Shaping an antibody Fv against a Chloroflexota nucleotidyltransferase domain

The surface covered by the antibody consisted of two helices, the loop following one of them, and the nearby amino terminus of the target, a polymerase beta nucleotidyltransferase domain-containing protein from Chloroflexota. It offered acidic side chains beside a hydrophobic patch. All structures and binding outcomes described here were computed predictions, and none was checked by experiment.

The target sequence was: MSSRLFAASEVVIADVKRELADYLSGRPEIVFAILYGSAAEGRPFHDVDVAVYVDESQWVGQDRYAYIFMLADALAQCIPYPVDVRLIKDAPLPFRYNISRGQPIFARDPAALADFLSRTSLSSIEDDMRAVLDCLQLG

The starting Fv was: VH: EVKLVESGGGLVQPGGSLKLSCAASGITVSEYLMSWVRQTPEKRLEWVAYIFRGGRLTYYPDTVKGRFTISRDNAKNSLYLQMSSLRSEDTAMYYCARTSVNPFYGNYFAVWGAGTTVTVSS VL: DIQMTQSPSSLSASLGGKVTITCKASQDINNRLAWYQHKPGKGPRLLIQYASTLQPDIPSRFTGSGSGRDYSFSISNLEPEDIAIYYCLQYYTPSTFGGGTQLEIK

Modelled complex:
């Protein structure tokens, strides 16, 4: 894990989202992906945190740790920052709340994304859903 | 077996331009962070360009920024370095390399070609 | 930029002997250090990454050690094919190489 902090300018985050979306959208098992953590909040960051929702019916015989490692290694070829990858289905509820406050990278199935956000529903989630929908429209 | 073959070097006058090519086999260049590294006549090594997987993000040291452009052609599985406003200090052997890990957080050059020579003199 | 001071600039040693090359970084590089071998007419060859991790197919007579700012590289049981220029590379920040060490076998 790097000890260096990176600045999270709008240009940096836009580049990150574009490059990760280009790679991730080409993987049919990935239903949607969200940038979360410090980078997504526009704060200085040590790594780029990426959460992915995977359709396991398309996930042929994969060790989940090997998959996460492979994906993190591939994403590190796309951007000049360390990348940490998490499967949304493995995340405990507090962590899923953090993910839901992030910025969508892409959504192959926007309804699946919306369903994920509604299932973490607390009153604060309604405000987060409005922010997420605005980000998807900006695209 | 991964193989990187550079070409396009030669003799050029100061202020001139030259385009280097790197043909790859055994890897798909569009899947990796790729680089150009040069060795000066004094035997010093320095990186001169990086291009990320997406082909859109590129980086250069200040010594060549604005004069050199890295690019690739996915159909030909090839990497390029367009050099302009060449100076005598650009005289070097130029290598293309497959880079491991991010250049801002510790990249090392895992696989190298044999190089192509650029000489800038009057 | 992190500067790498590599010494000595040249070495001469006997077959079967041992040599040691050092690199000192201008600041802590957290073991993000690689060692390369460069022979005429070929591209550089990665020998060691992360200060001490030997690459596959590199003989164990090549070793690396160190931490912080101070790193060492050694070759034991020197062979004629070890004649080369050796370089360290820091990759904690945008990569910078040491000045190189020419090894000759007498």
């Amino acid at each position: 894990m790097s000890s260096r902090l990176f600045a999270a300018s709008e240009v940096v985050i836009a580049d990150v989202k574009r490059e990760l979306a280009d790679y991730l959208s080409g993987r049919p098992e990935i239903v949607f992906a969200i940038l979360y953590g410090s980078a997504a909040e526009g704060r200085p960051f040590h790594d780029v945190d990426v959460a992915v929702y995977v359709d396991e019916s398309q996930w042929v015989g994969q060790d989940r740790y090997a998959y996460i490692f492979m994906l993190a290694d591939a994403l590190a070829q796309c951007i000049p920052y360390p990348v940490d990858v998490r499967l949304i289905k493995d995340a405990p509820l507090p962590f899923r709340y953090n993910i839901s406050r992030g910025q969508p990278i892409f959504a192959r199935d926007p309804a699946a994304l919306a369903d994920f956000l509604s299932r973490t529903s607390l009153s604060s989630i309604e405000d987060d859903m409005r922010a997420v929908l605005d980000c998807l429209q900006l695209g | 077996e991964v193989k990187l073959v550079e070409s396009g070097g030669g003799l050029v006058q100061p202020g001139g331009s030259l385009k280097l090519s790197c043909a790859a086999s055994g890897i798909t260049v569009s899947e990796y962070l790729m680089s150009w590294v040069r060795q000066t006549p004094e035997k010093r090594l320095e990186w001169v360009a990086y291009i990320f997987r997406g082909g859109r993000l590129t980086y250069y040291p200040d010594t060549v920024k604005g004069r050199f452009t890295i690019s690739r052609d996915n159909a030909k599985n090839s990497l390029y370095l367009q050099m302009s406003s060449l100076r005598s200090e650009d005289t070097a052997m130029y290598y293309c390399a497959r880079t491991s890990v991010n250049p801002f957080y510790g990249n090392y050059f895992a696989v190298w070609g044999a190089g192509t020579t650029v000489t800038v003199s009057s | 930029d992190i500067q790498m001071t590599q010494s000595p600039s040249s070495l001469s040693a006997s077959l079967g002997g041992k040599v040691t090359i050092t690199c000192k970084a201008s600041q802590d590089i957290n073991n993000r250090l690689a060692w390369y071998q460069h022979k005429p007419g070929k591209g550089p060859r990665l020998l060691i990454q992360y200060a001490s991790t030997l690459q596959p197919d590199i003989p164990s007579r090549f070793t690396g050690s160190g931490s912080g700012r101070d790193y060492s590289f050694s070759i034991s049981n020197l062979e004629p094919e070890d004649i080369a220029i050796y370089y360290c590379l820091q990759y904690y920040t945008p990569s910078t190489f040491g000045g190189g060490t020419q090894l000759e076998i007498k």

Residues were numbered sequentially along each chain, without an antibody numbering scheme. In the starting model, CDR-H2 supplied most of the interface. VH Phe52 lay against target Cys78, Ile79 and Pro80, with VH Arg53, Leu57 and Tyr59 around the same patch, while VH Arg56 formed salt bridges to target Glu19 and Asp22. Each variant was built from the working design, the best found up to that point, and compared with it.

The first variant changed VH valine 29 to leucine and VH phenylalanine 104 to tyrosine. Computed binding went down, and the complex could no longer be modelled reliably. Neither original residue had a steady contact with the target, so the contacts did not explain the loss.

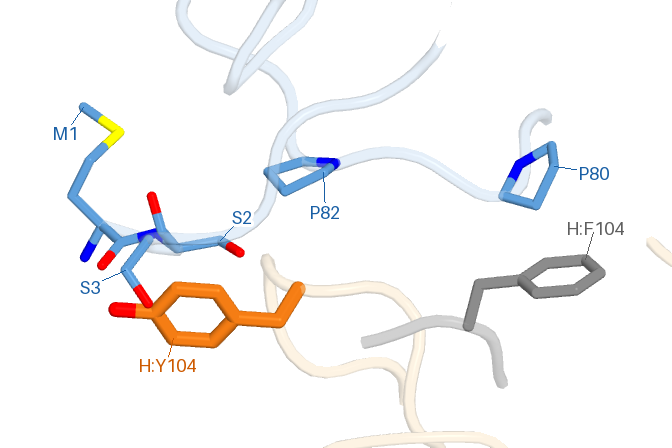
VH phenylalanine 104 to tyrosine is overlaid on the earlier pose near target Ser2, Pro80 and Pro82, with the old side chain gray, the new one orange and target residues blue. Here and below, any dashes link polar atoms that lie close in one sampled model; the text goes by what most predictions agree on, which may be fewer bonds.

Mutating VH arginine 53 to histidine and VL tyrosine 92 to phenylalanine was predicted to weaken binding greatly, leaving the antibody's position uncertain. VH Arg53 had rested against target Tyr23 and Cys78, with a backbone hydrogen bond to Gln77, and VL Tyr92 had hydrogen-bonded to target Ser3. Histidine's shorter reach or phenylalanine's missing hydroxyl could have been responsible.

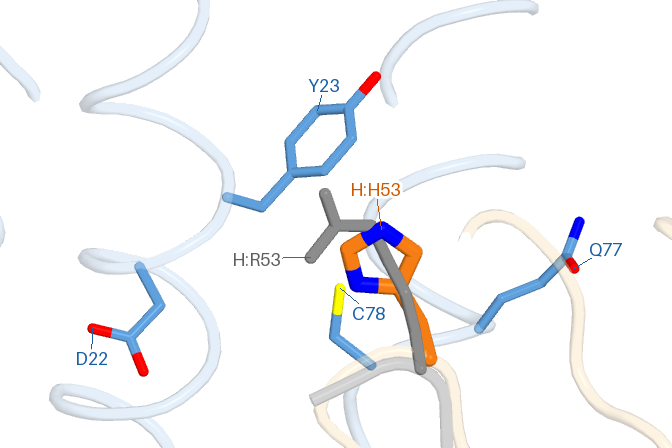
VH arginine 53 to histidine is shown with target Tyr23, Gln77 and Cys78.

With VH glycine 54 to serine and VH arginine 56 to asparagine, the modelled interface deteriorated severely, and no dependable arrangement emerged. Asparagine, being short and neutral, could not replace the salt bridges to target Glu19 and Asp22. Serine may also have crowded those acidic residues, which the glycine had only grazed.

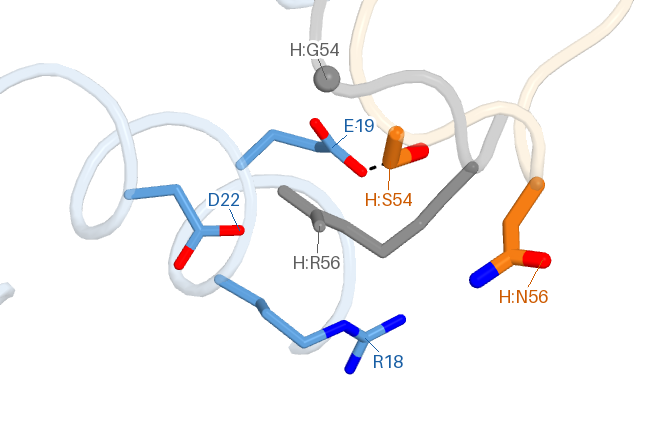
VH arginine 56 to asparagine and glycine 54 to serine appear beside target Arg18, Glu19 and Asp22.

VH arginine 56 to asparagine was next paired with VH phenylalanine 104 to leucine. Computed binding fell steeply, again without a reliable model. Since the phenylalanine had made no steady contact, removing the arginine was the likelier cause. Its attraction to the acidic pair apparently outweighed any repulsion from nearby target Arg18, although the mutation was never tested alone.

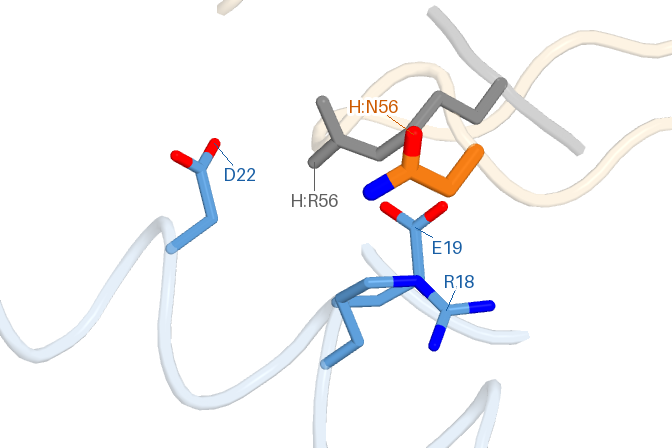
VH arginine 56 to asparagine is shown facing target Arg18, Glu19 and Asp22.

Changing VH phenylalanine 52 to threonine and VH asparagine 102 to phenylalanine made the modelled interaction much weaker and its geometry doubtful. Threonine probably covered less of target Cys78, Ile79 and Pro80 than the aromatic ring had. VH Asn102 had no steady contact to lose, but added bulk there may have contributed.

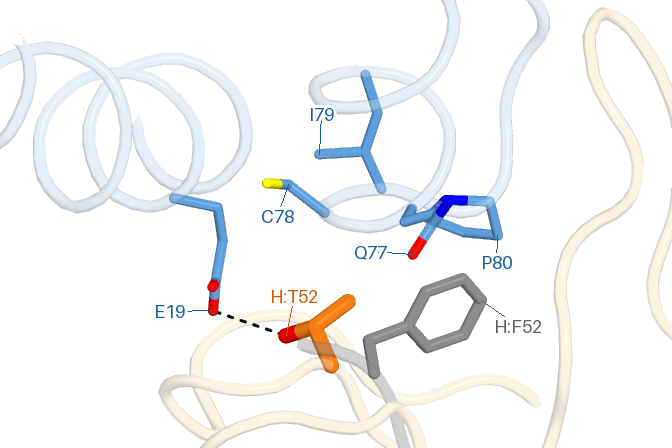
VH phenylalanine 52 to threonine appears against target Cys78, Ile79 and Pro80.

The next variant carried VH tyrosine 59 to isoleucine and VH tyrosine 105 to glutamate. The modelled interface deteriorated sharply, and the antibody could not be placed with confidence. The first tyrosine had lain against target Pro80, the second against Ser2 and Pro82. Aromatic faces pair well with proline rings, and a charged glutamate in particular was probably a poor substitute.

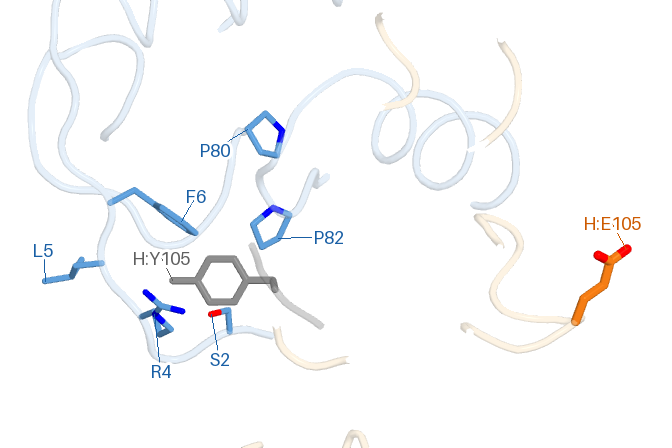
VH tyrosine 105 to glutamate is laid onto the earlier pose near target Ser2, Pro80 and Pro82.

VH phenylalanine 52 to tyrosine, together with VH valine 101 to threonine, was predicted to strengthen binding. The tyrosine preserved the ring's contacts with target Cys78, Ile79 and Pro80. Where valine had brushed only target Gln77, threonine also lightly touched Asp73 and Ala76. Both mutations added a hydroxyl with little change of shape, which may have suited the polar rim of the patch. This variant replaced the starting Fv as the working design.

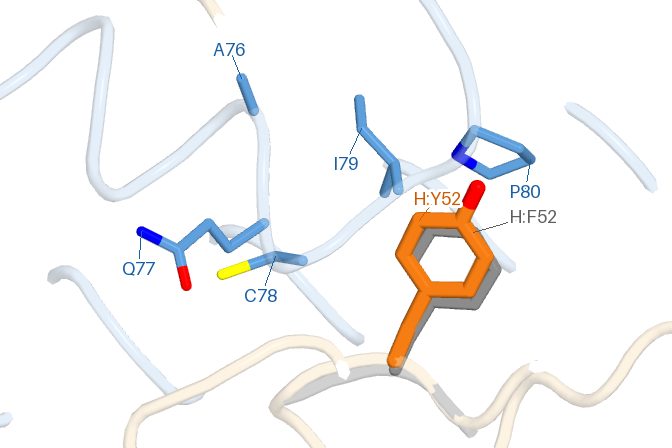
VH phenylalanine 52 to tyrosine is shown beside target Cys78, Ile79 and Pro80.

After VH glycine 54 to arginine and VH asparagine 102 to tyrosine, computed binding went far down and no trustworthy complex was obtained. The glycine had grazed target Glu19 and Asp22, and the asparagine had grazed Asp73. Although arginine offered a complementary charge, one or both sites may have lacked room for a large side chain.

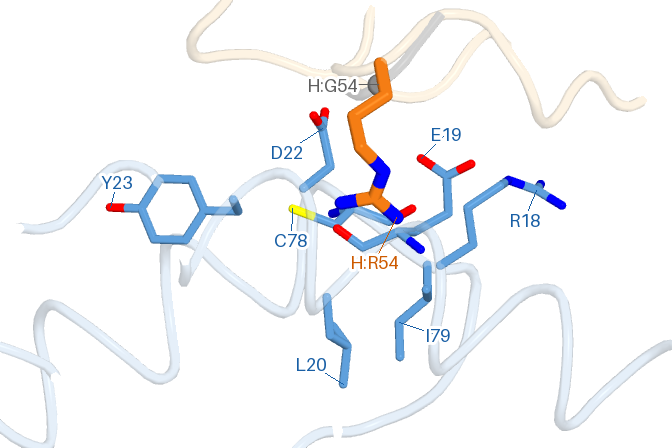
VH glycine 54 to arginine is overlaid on the earlier pose near target Glu19, Asp22 and Tyr23.

Combining VH threonine 101 to glutamine with VL threonine 93 to tryptophan left the modelled interaction far weaker and its orientation unresolved. The VH threonine had sat lightly on target Asp73, Ala76 and Gln77, and the VL threonine on target Arg4. Both replacements were larger, so crowding was a plausible cause.

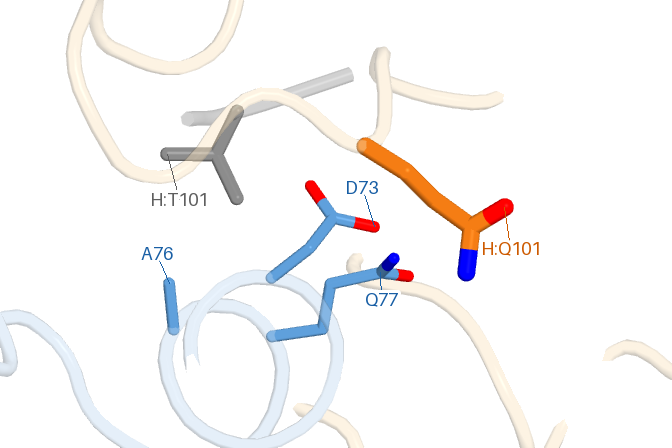
VH threonine 101 to glutamine is placed on the earlier pose beside target Asp73, Ala76 and Gln77.

VH leucine 33 to asparagine and VH tyrosine 52 to leucine were predicted to weaken binding severely, with no convincing placement on the target. VH Leu33 had made a backbone hydrogen bond to target Gln77, which did not in itself require leucine. Losing the ring over target Cys78, Ile79 and Pro80 was the readier explanation, consistent with the earlier threonine variant at VH position 52.

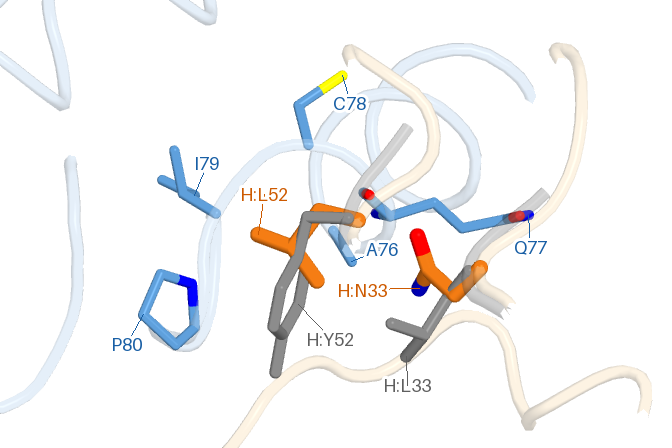
VH tyrosine 52 to leucine and leucine 33 to asparagine are overlaid on the earlier pose along target Ala76 to Pro80.

With VH tyrosine 59 to glutamine and VH phenylalanine 104 to proline, the modelled interface improved. Glutamine kept only a glancing contact with target Pro80, but the proline formed a new main-chain hydrogen bond with target Val83. Nearby, VH Thr101 gained a hydrogen bond to target Asp73 and VH Pro103 settled against that residue, while VH Leu33 closed onto target Gln77. Proline may have held CDR-H3 in a favorable shape, though its effect was not isolated. Both mutations entered the working design.

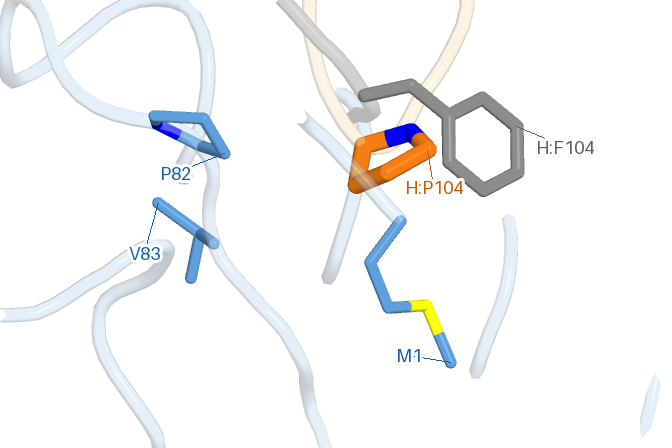
VH phenylalanine 104 to proline appears with target Met1, Pro82 and Val83.

Returning VH glutamine 59 to tyrosine while changing VH proline 103 to arginine sent computed binding sharply down. The tyrosine did not regain target Pro80, and the arginine kept the proline's contacts with target Phe69 and Ala72 but not Asp73. Hydrogen bonds to target Asp73, Val83 and the backbone of Ser3 disappeared, suggesting a shift that extended beyond the mutated sites.

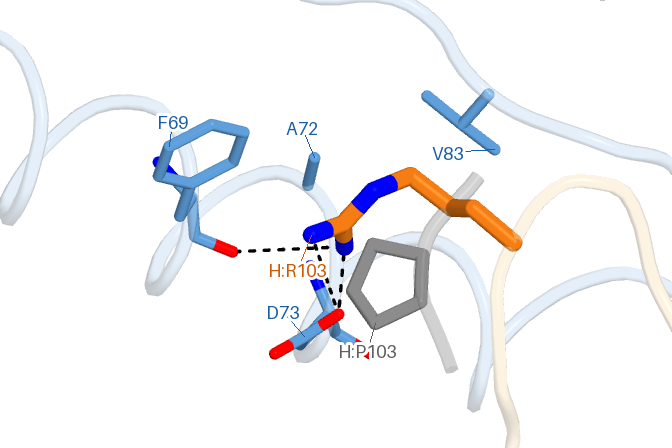
VH proline 103 to arginine is shown among target Phe69, Ala72, Asp73 and Val83.

The modelled interaction got weaker with VH leucine 33 to lysine and VH tyrosine 105 to serine.

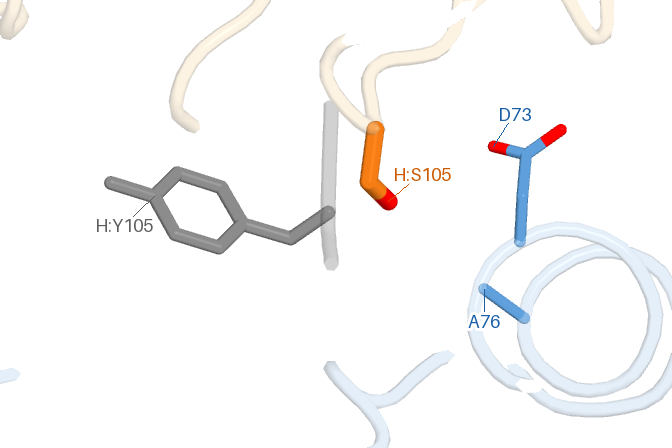
VH tyrosine 105 to serine is shown with the old binder laid onto the new pose, alongside target Asp73 and Ala76.

VH tyrosine 32 to phenylalanine and VH leucine 57 to valine made the modelled interface deteriorate greatly. Either ring at VH position 32 only skimmed target Gln77. Valine kept target Glu19 and picked up Pro80 but lost Asp15 and Ile79, and the main-chain bond to target Val83 also vanished. Leucine's extra length was probably needed to span the helix and the hydrophobic patch.

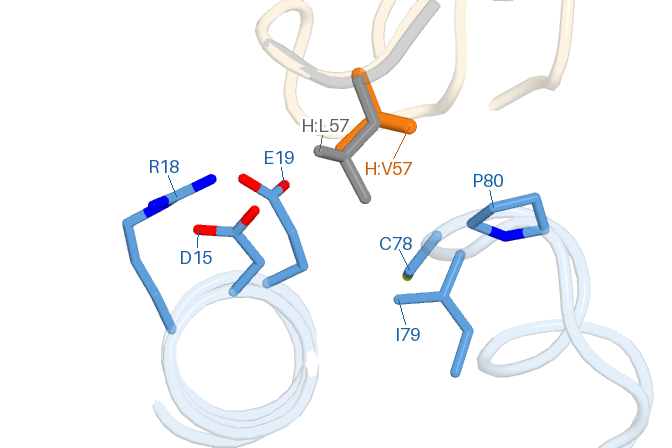
VH leucine 57 to valine appears with target Asp15, Glu19, Ile79 and Pro80.

Pairing VH tyrosine 52 to phenylalanine with VH proline 103 to arginine was predicted to weaken binding by a wide margin. Phenylalanine touched the same target residues as tyrosine, but the arginine lost target Phe69 and Ala72 and retained only Asp73. Hydrogen bonds to the backbones of target Val83 and Ser3 were again lost, which pointed to a poorly seated CDR-H3.

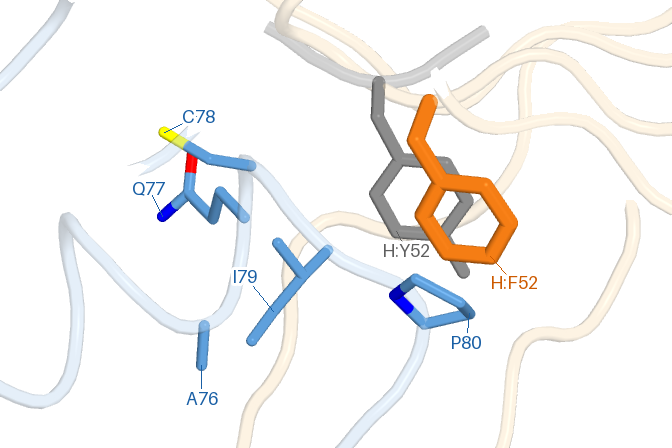
VH tyrosine 52 to phenylalanine is shown against target Cys78, Ile79 and Pro80.

When VH proline 103 to arginine was combined with VH proline 104 to phenylalanine, computed binding went up. The arginine lay along target Phe69, Ala72 and Asp73, formed a salt bridge and a backbone hydrogen bond to Asp73, and took over the main-chain bond with Val83. The phenylalanine merely brushed target Pro82. VH Thr101 exchanged its hydrogen bond to target Asp73 for a backbone bond to Gln77, which VH Leu33 released. Removing the adjacent proline may have freed the arginine to seat properly, although the earlier Arg103 variants had also differed at VH position 52 or 59. This variant became the working design.

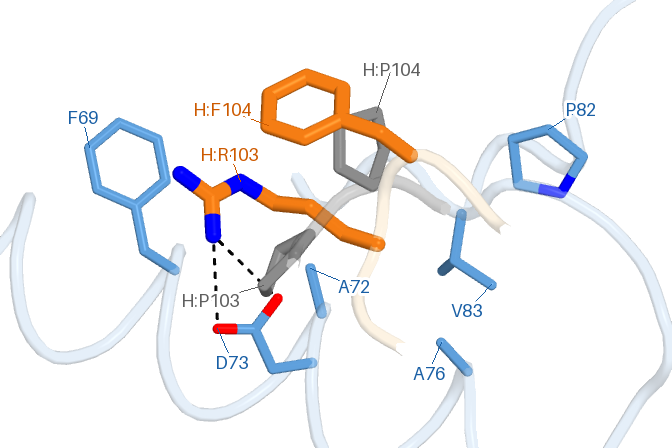
VH proline 103 to arginine and proline 104 to phenylalanine appear with target Phe69, Ala72, Asp73, Pro82 and Val83.

That design was the best overall, with a confidently modelled interface and far stronger predicted binding than the start. It differed from the starting Fv by VH Tyr52, Gln59, Thr101 and Arg103, and its sequence was: VH: EVKLVESGGGLVQPGGSLKLSCAASGITVSEYLMSWVRQTPEKRLEWVAYIYRGGRLTQYPDTVKGRFTISRDNAKNSLYLQMSSLRSEDTAMYYCARTSTNRFYGNYFAVWGAGTTVTVSS VL: DIQMTQSPSSLSASLGGKVTITCKASQDINNRLAWYQHKPGKGPRLLIQYASTLQPDIPSRFTGSGSGRDYSFSISNLEPEDIAIYYCLQYYTPSTFGGGTQLEIK

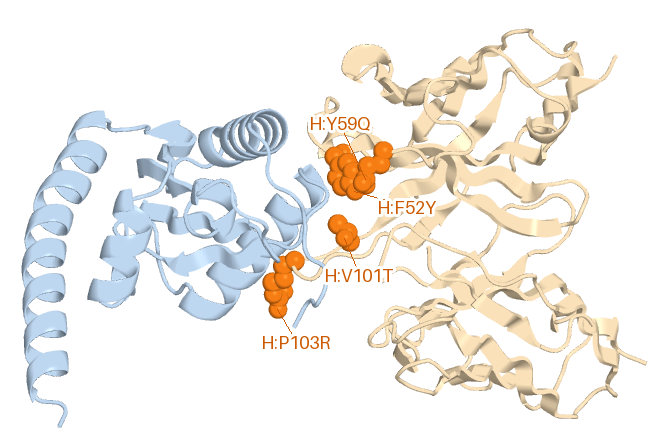
The whole final complex is shown with the target pale blue, the binder pale orange and side chains that differ from the start as orange spheres.

The predictions favored an aromatic ring at VH position 52 over target Cys78, Ile79 and Pro80, supported by VH Arg53 against target Tyr23, VH Arg56 at the acidic pair Glu19 and Asp22, and the full reach of VH Leu57. In CDR-H3 they favored a small polar residue at 101, an aromatic at 105 against the target's prolines, and an arginine at 103 paired with target Asp73, in a loop that kept a main-chain bond to target Val83. VL Tyr92 held the amino-terminal edge through target Ser3. The variants that fared poorly suggested avoiding shorter side chains at these anchors, added bulk at VH positions 54, 101 and 102, and a proline directly after VH Arg103.